The target is an RCK N-terminal domain-containing protein from Bacillales.

Target sequence: MQEEHIIVAGLNEAGQSFIRTLQFHQLKFIVLTNSKQEEKQLRKQGISNVLYINTNDRQSWNVPSMTISEVFIFESSLALSCRFVQCCRAWTSKSIYVITQQWNPRAIYKGLGADHIVFSHTGEVGFLLSNK

Starting nanobody, numbered sequentially along the chain: QVQLVESGGGSVQAGGSLRLSCAASGVTLSDYDIGWFRQAPGKQREFVAAIDRAFGPLYYADSVKGRFTITRDNAKNTMYLQMDSLKPEDTAVYYCNAQSDEGSFGGKKYWGQGTQVTVSS

All structures and binding outcomes here come from computation, and none has been measured.

Q: With the starting nanobody as the template, what does G103M do?

A: The modelled interaction gets weaker. In CDR3, G103 hydrogen-bonds through its backbone to target N34, whereas the mutant has no reliable pose. Glycine may permit a bend or close approach that methionine cannot.

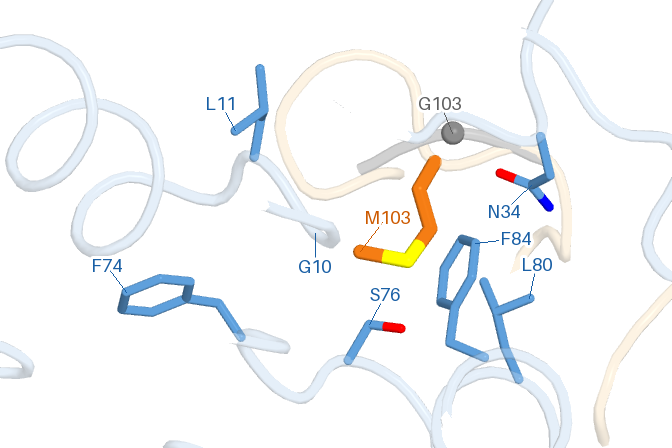
G103M near target L11, N34 and L80, with the old side chain gray, the new one orange and target residues blue. Here and below, any dashes link polar atoms that lie close in one sampled model; only those that persist from model to model count as bonds in the text.

Q: How does A50D/S104N fare?

A: It is strongly disfavored by the calculation, and its position on the target is uncertain. A50 in CDR2 only grazes target L78, while S104 in CDR3 hydrogen-bonds to target E38 and the L11 backbone. A charge beside leucine or a larger residue at 104 could be responsible.

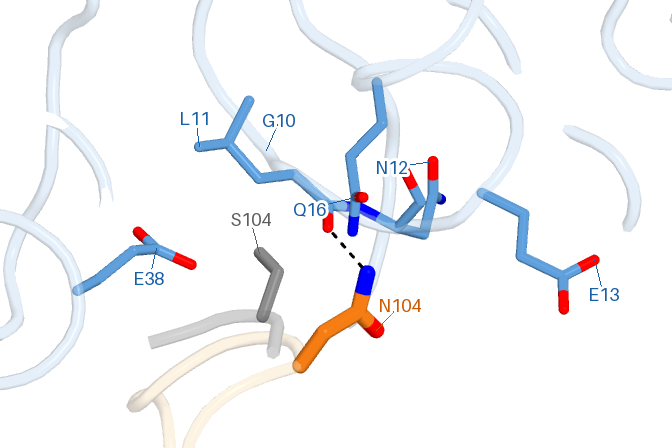
S104N beside target L11, N12 and E38.

Q: What about A54F/E102S?

A: This mutant underperforms badly in silico and cannot be placed with confidence. A54 in CDR2 rests against target N56 and R83, where an aromatic ring may not fit. E102 in CDR3 merely brushes target N34 and S35, but its substitution cannot be ruled out as the cause.

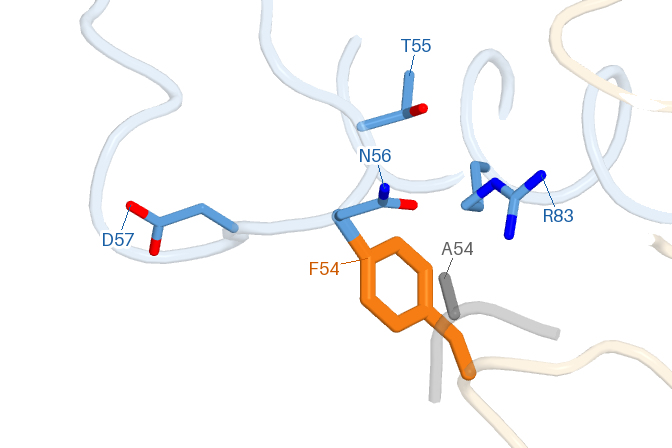
A54F beside target T55, N56 and R83.

Q: What happens with R53F/D101Y?

A: The pair is predicted to diminish binding. In CDR3, Y101 keeps the backbone hydrogen bond to target N34, but the uncharged tyrosine loses the salt bridge to target R83. Position 53 in CDR2 remains marginal, so the change at 101 is the more visible suspect, though untested alone.

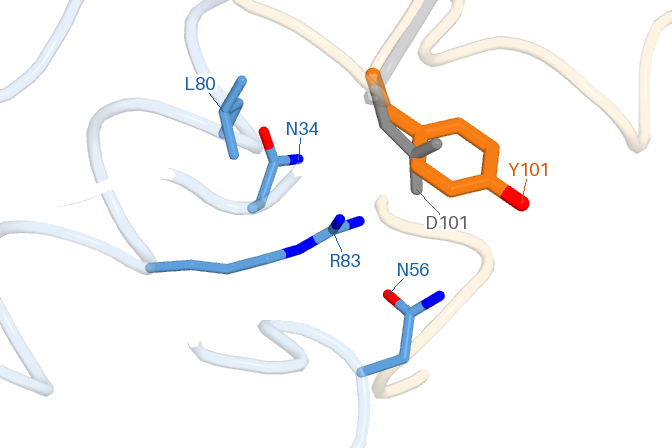
D101Y among target N34, N56, L80 and R83.

Q: How does D52Y compare with the template?

A: It is expected to be a much weaker binder, with no dependable pose. D52 in CDR2 lies against target A79 and forms a salt bridge with target R83. Tyrosine removes the negative charge and adds bulk, both probably unwelcome here.

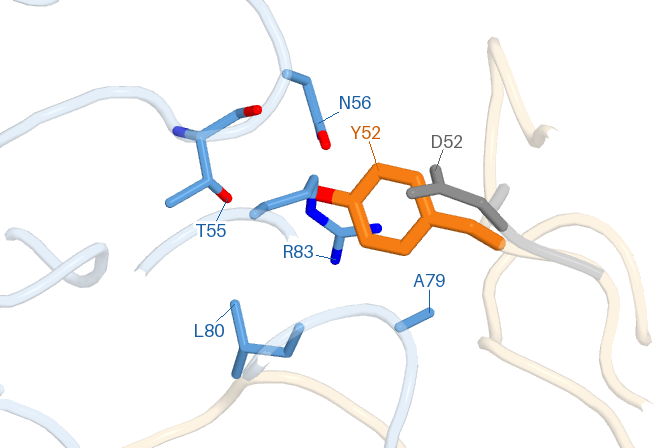
D52Y, laid onto the earlier design's pose, near target A79, L80 and R83.

Q: What comes of D101N/S104P?

A: The modelled interaction gets far weaker, and no clear binding mode emerges. Asparagine cannot keep D101's salt bridge to target R83. Proline lacks both the hydroxyl and the backbone NH of serine, which could undo the hydrogen bonds from 104 to target L11 and E38.

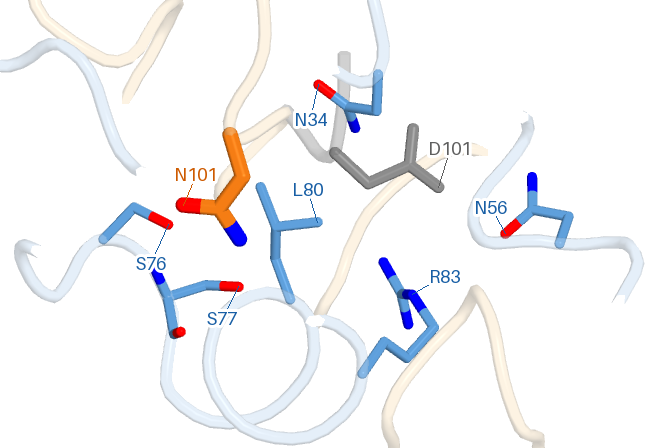
D101N, laid onto the earlier design's pose, near target N34, S77 and R83.

Q: And D101N alone?

A: It outperforms the template in silico and replaces it. N101 keeps the backbone bond to target N34 and trades the R83 salt bridge for a hydrogen bond to target S77 and packing on target L80. A neutral amide may suit this partly nonpolar spot better than a charge.

Elsewhere, binder F105 gains contact with target N12, while binder D33, D52 and A54 lose their respective interactions with target S77, A79 and R83. The result also implicates proline in the previous mutant's decline.

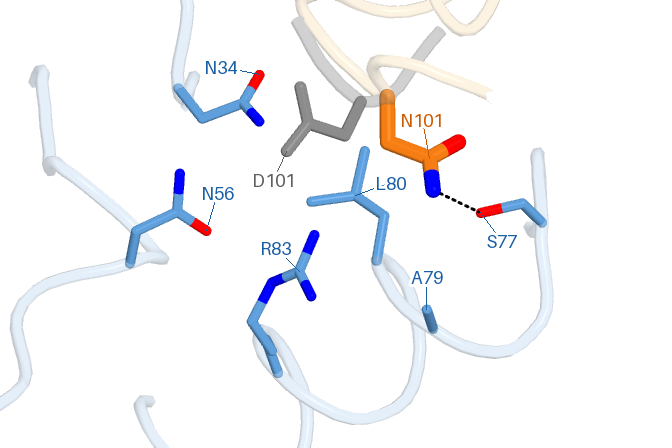
D101N among target N34, S77, L80 and R83.

Q: On this template, what does A54N do?

A: The calculation disfavors it. Asparagine sits against target N56 just as alanine does, so the contacts do not explain the difference. The amide may give up water without gaining a hydrogen bond in return.

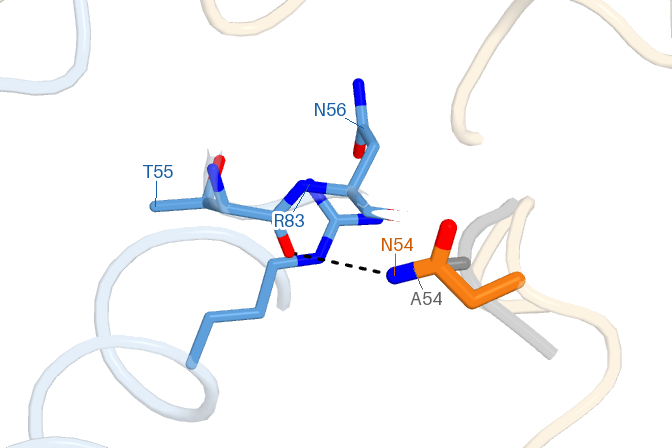
A54N next to target T55, N56 and R83.

Q: How does E102H turn out?

A: It is predicted to diminish binding sharply, leaving the pose unresolved. E102 hardly meets target N34 and S35, so lost contacts offer little explanation. Its charge or its influence on the shape of CDR3 might matter.

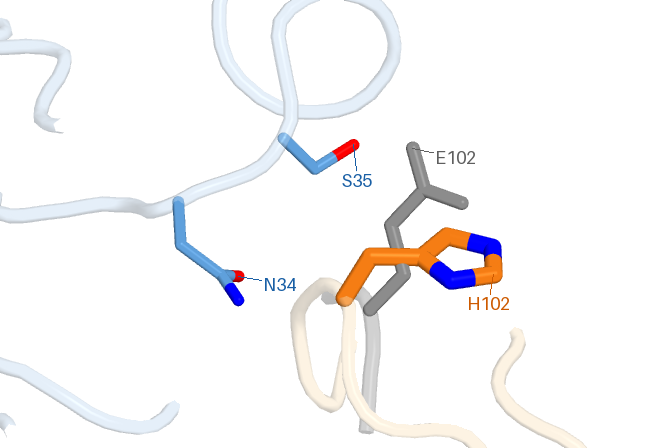
E102H near target N34 and S35.

Q: What is the result of Y59V/N101D?

A: The mutant falls far below the template in silico and has no trustworthy pose. Y59 in CDR2 covers a hydrophobic patch of target L78, C82 and I108, which valine is probably too short to span. N101D also reverses the earlier gain, so both may contribute.

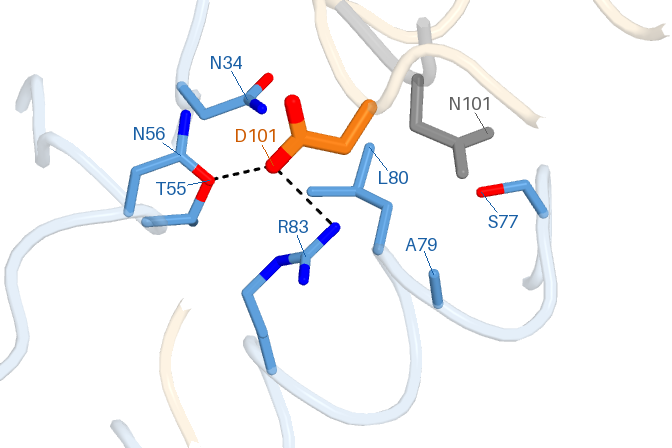
N101D among target N34, S77, L80 and R83.

Q: Where does G103R/F105M land?

A: A much weaker binder is expected, and its placement is unclear. In the template, G103 bonds to target N34 and F105 in CDR3 leans on target N12. Crowding at 103 would fit the G103M result, although F105M may add to the loss.

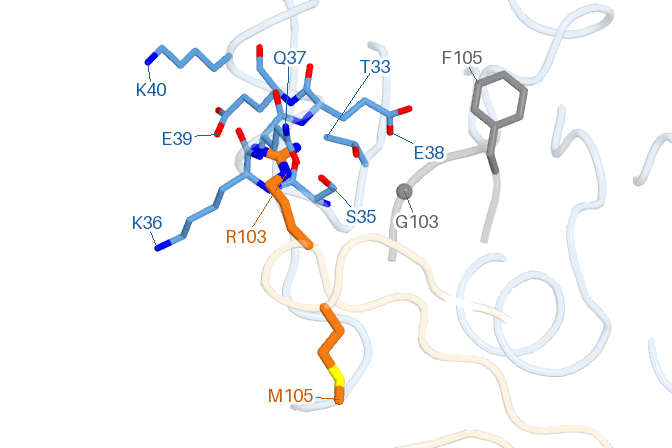
G103R/F105M, laid onto the earlier design's pose, near target S35, Q37 and E38.

Q: What does A54T/P57T do?

A: The modelled interaction gets stronger, and this mutant becomes the template. Where alanine only packs on target N56, T54 hydrogen-bonds to it and to the target T55 backbone, and also touches target R83. Binder F55 picks up contacts with target W61 and R83.

Position 57 makes no lasting contact before or after, but removing proline could let CDR2 settle differently. Neither substitution can be credited alone.

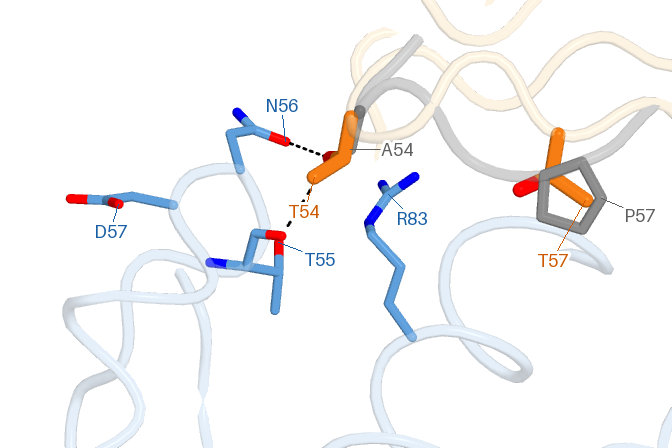
A54T/P57T near target T55, N56, D57 and R83.

Q: How does T54A/F105L perform?

A: It is predicted to boost binding and is carried forward as the template. A54 gives up threonine's hydrogen bonds and keeps only its packing on target N56, while L105 loses phenylalanine's contact with target N12 and finds no steady partner. These contacts do not account for the gain, but the T54 hydrogen bonds appear dispensable, at least alongside T57 and L105.

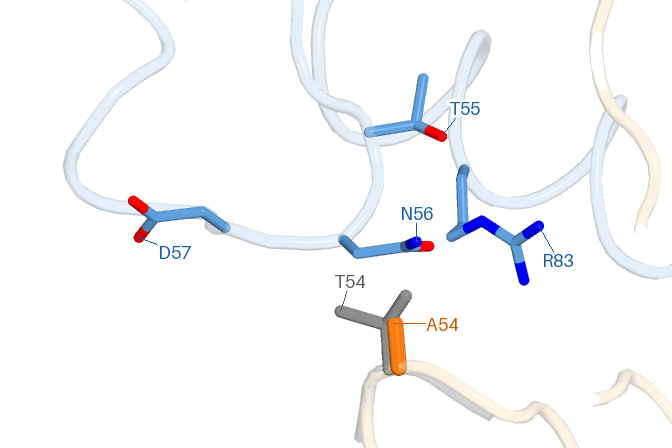
T54A beside target T55, N56 and R83.

Q: What follows from A54Q/N101L?

A: The calculation heavily disfavors the pair and settles on no convincing pose. Leucine cannot make N101's side-chain hydrogen bond to target S77, and glutamine may be too long for the space beside target N56. Their effects cannot be separated.

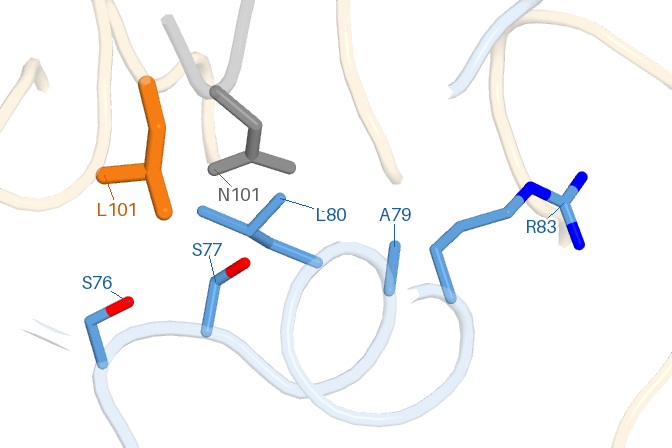
N101L among target S76, S77, L80 and R83.

Q: How about E102N/S104G?

A: It underperforms in silico. S104 packs on target G10 and L11 and hydrogen-bonds to L11 and E38, whereas G104 only skims target L11 and N12. N102 moves in to take over the packing and a bond to target E38, but binder N101 and G103 lose their bonds to target S77 and N34, respectively.

Binder D33 and D52 regain their interactions with target S77 and A79, yet binder R53 comes near the like-charged target R83. The rearranged loop seems an incomplete replacement for the serine anchor.

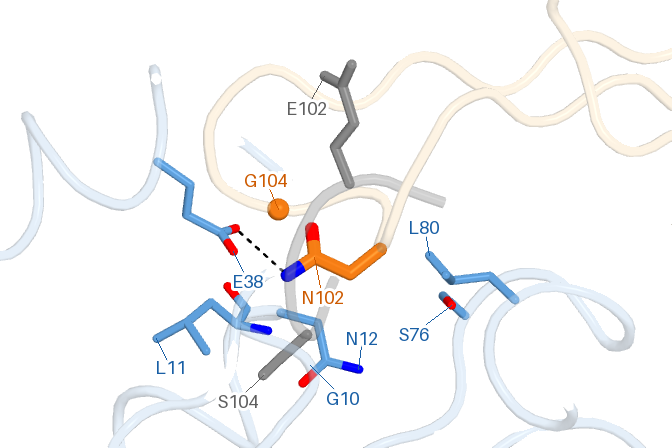
E102N/S104G near target G10, L11 and E38, with the old binder laid onto the new pose.

Q: What is the effect of G103K/S104N?

A: The modelled interaction gets much weaker, and the pose becomes doubtful. Both substitutions enlarge residues that hold CDR3 close to target N34, L11 and E38. Crowding is plausible, in keeping with the other mutants that enlarge these positions.

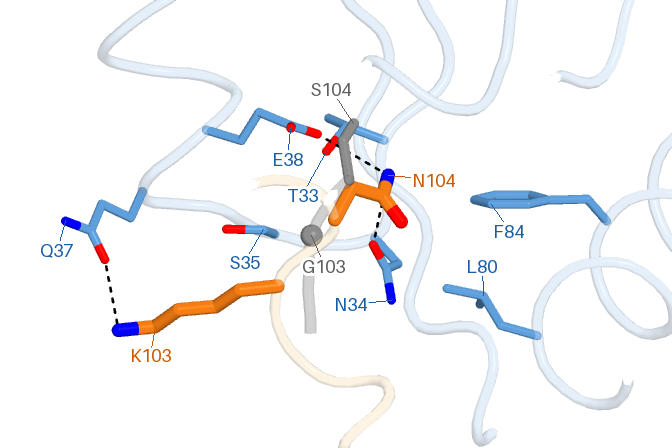
G103K/S104N near target N34, S35 and E38.

The best design overall is the T54A/F105L mutant, which differs from the start by P57T/D101N/F105L. It is expected to be a far stronger binder than the starting nanobody, and its interface is predicted with confidence.

Final sequence: QVQLVESGGGSVQAGGSLRLSCAASGVTLSDYDIGWFRQAPGKQREFVAAIDRAFGTLYYADSVKGRFTITRDNAKNTMYLQMDSLKPEDTAVYYCNAQSNEGSLGGKKYWGQGTQVTVSS

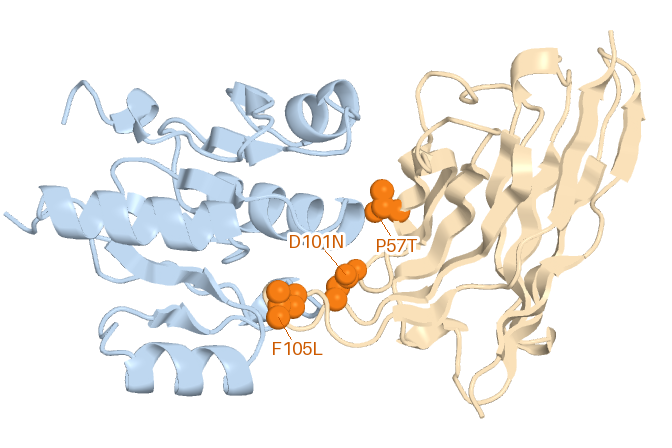
The whole final complex, with the target pale blue, the binder pale orange and side chains that differ from the start as orange spheres.

The predictions favor a binder that meets target R83 with acidic side chains, at D33 in CDR1 and D52 in CDR2. Aromatics cover the nearby surface: binder F55 on target R58, W61 and R83, binder Y59 on target L78, C82 and I108, and framework F47 on target L78 and W103. The roles of D33, F47 and F55 rest on modelled contacts alone. Position 54 does best with a small residue beside target N56.

In CDR3, the calculation favors a neutral amide at 101 for target S77 and L80, glycine at 103 against target N34, and serine at 104 for target L11 and E38. T57 and L105 are worth keeping, although neither has a steady contact or an isolated benefit.

The predictions argue against tyrosine at 52, asparagine at 54, histidine at 102 and bulk at 103. Shortening Y59 or replacing S104 also looks unfavorable, though that evidence comes only from paired substitutions.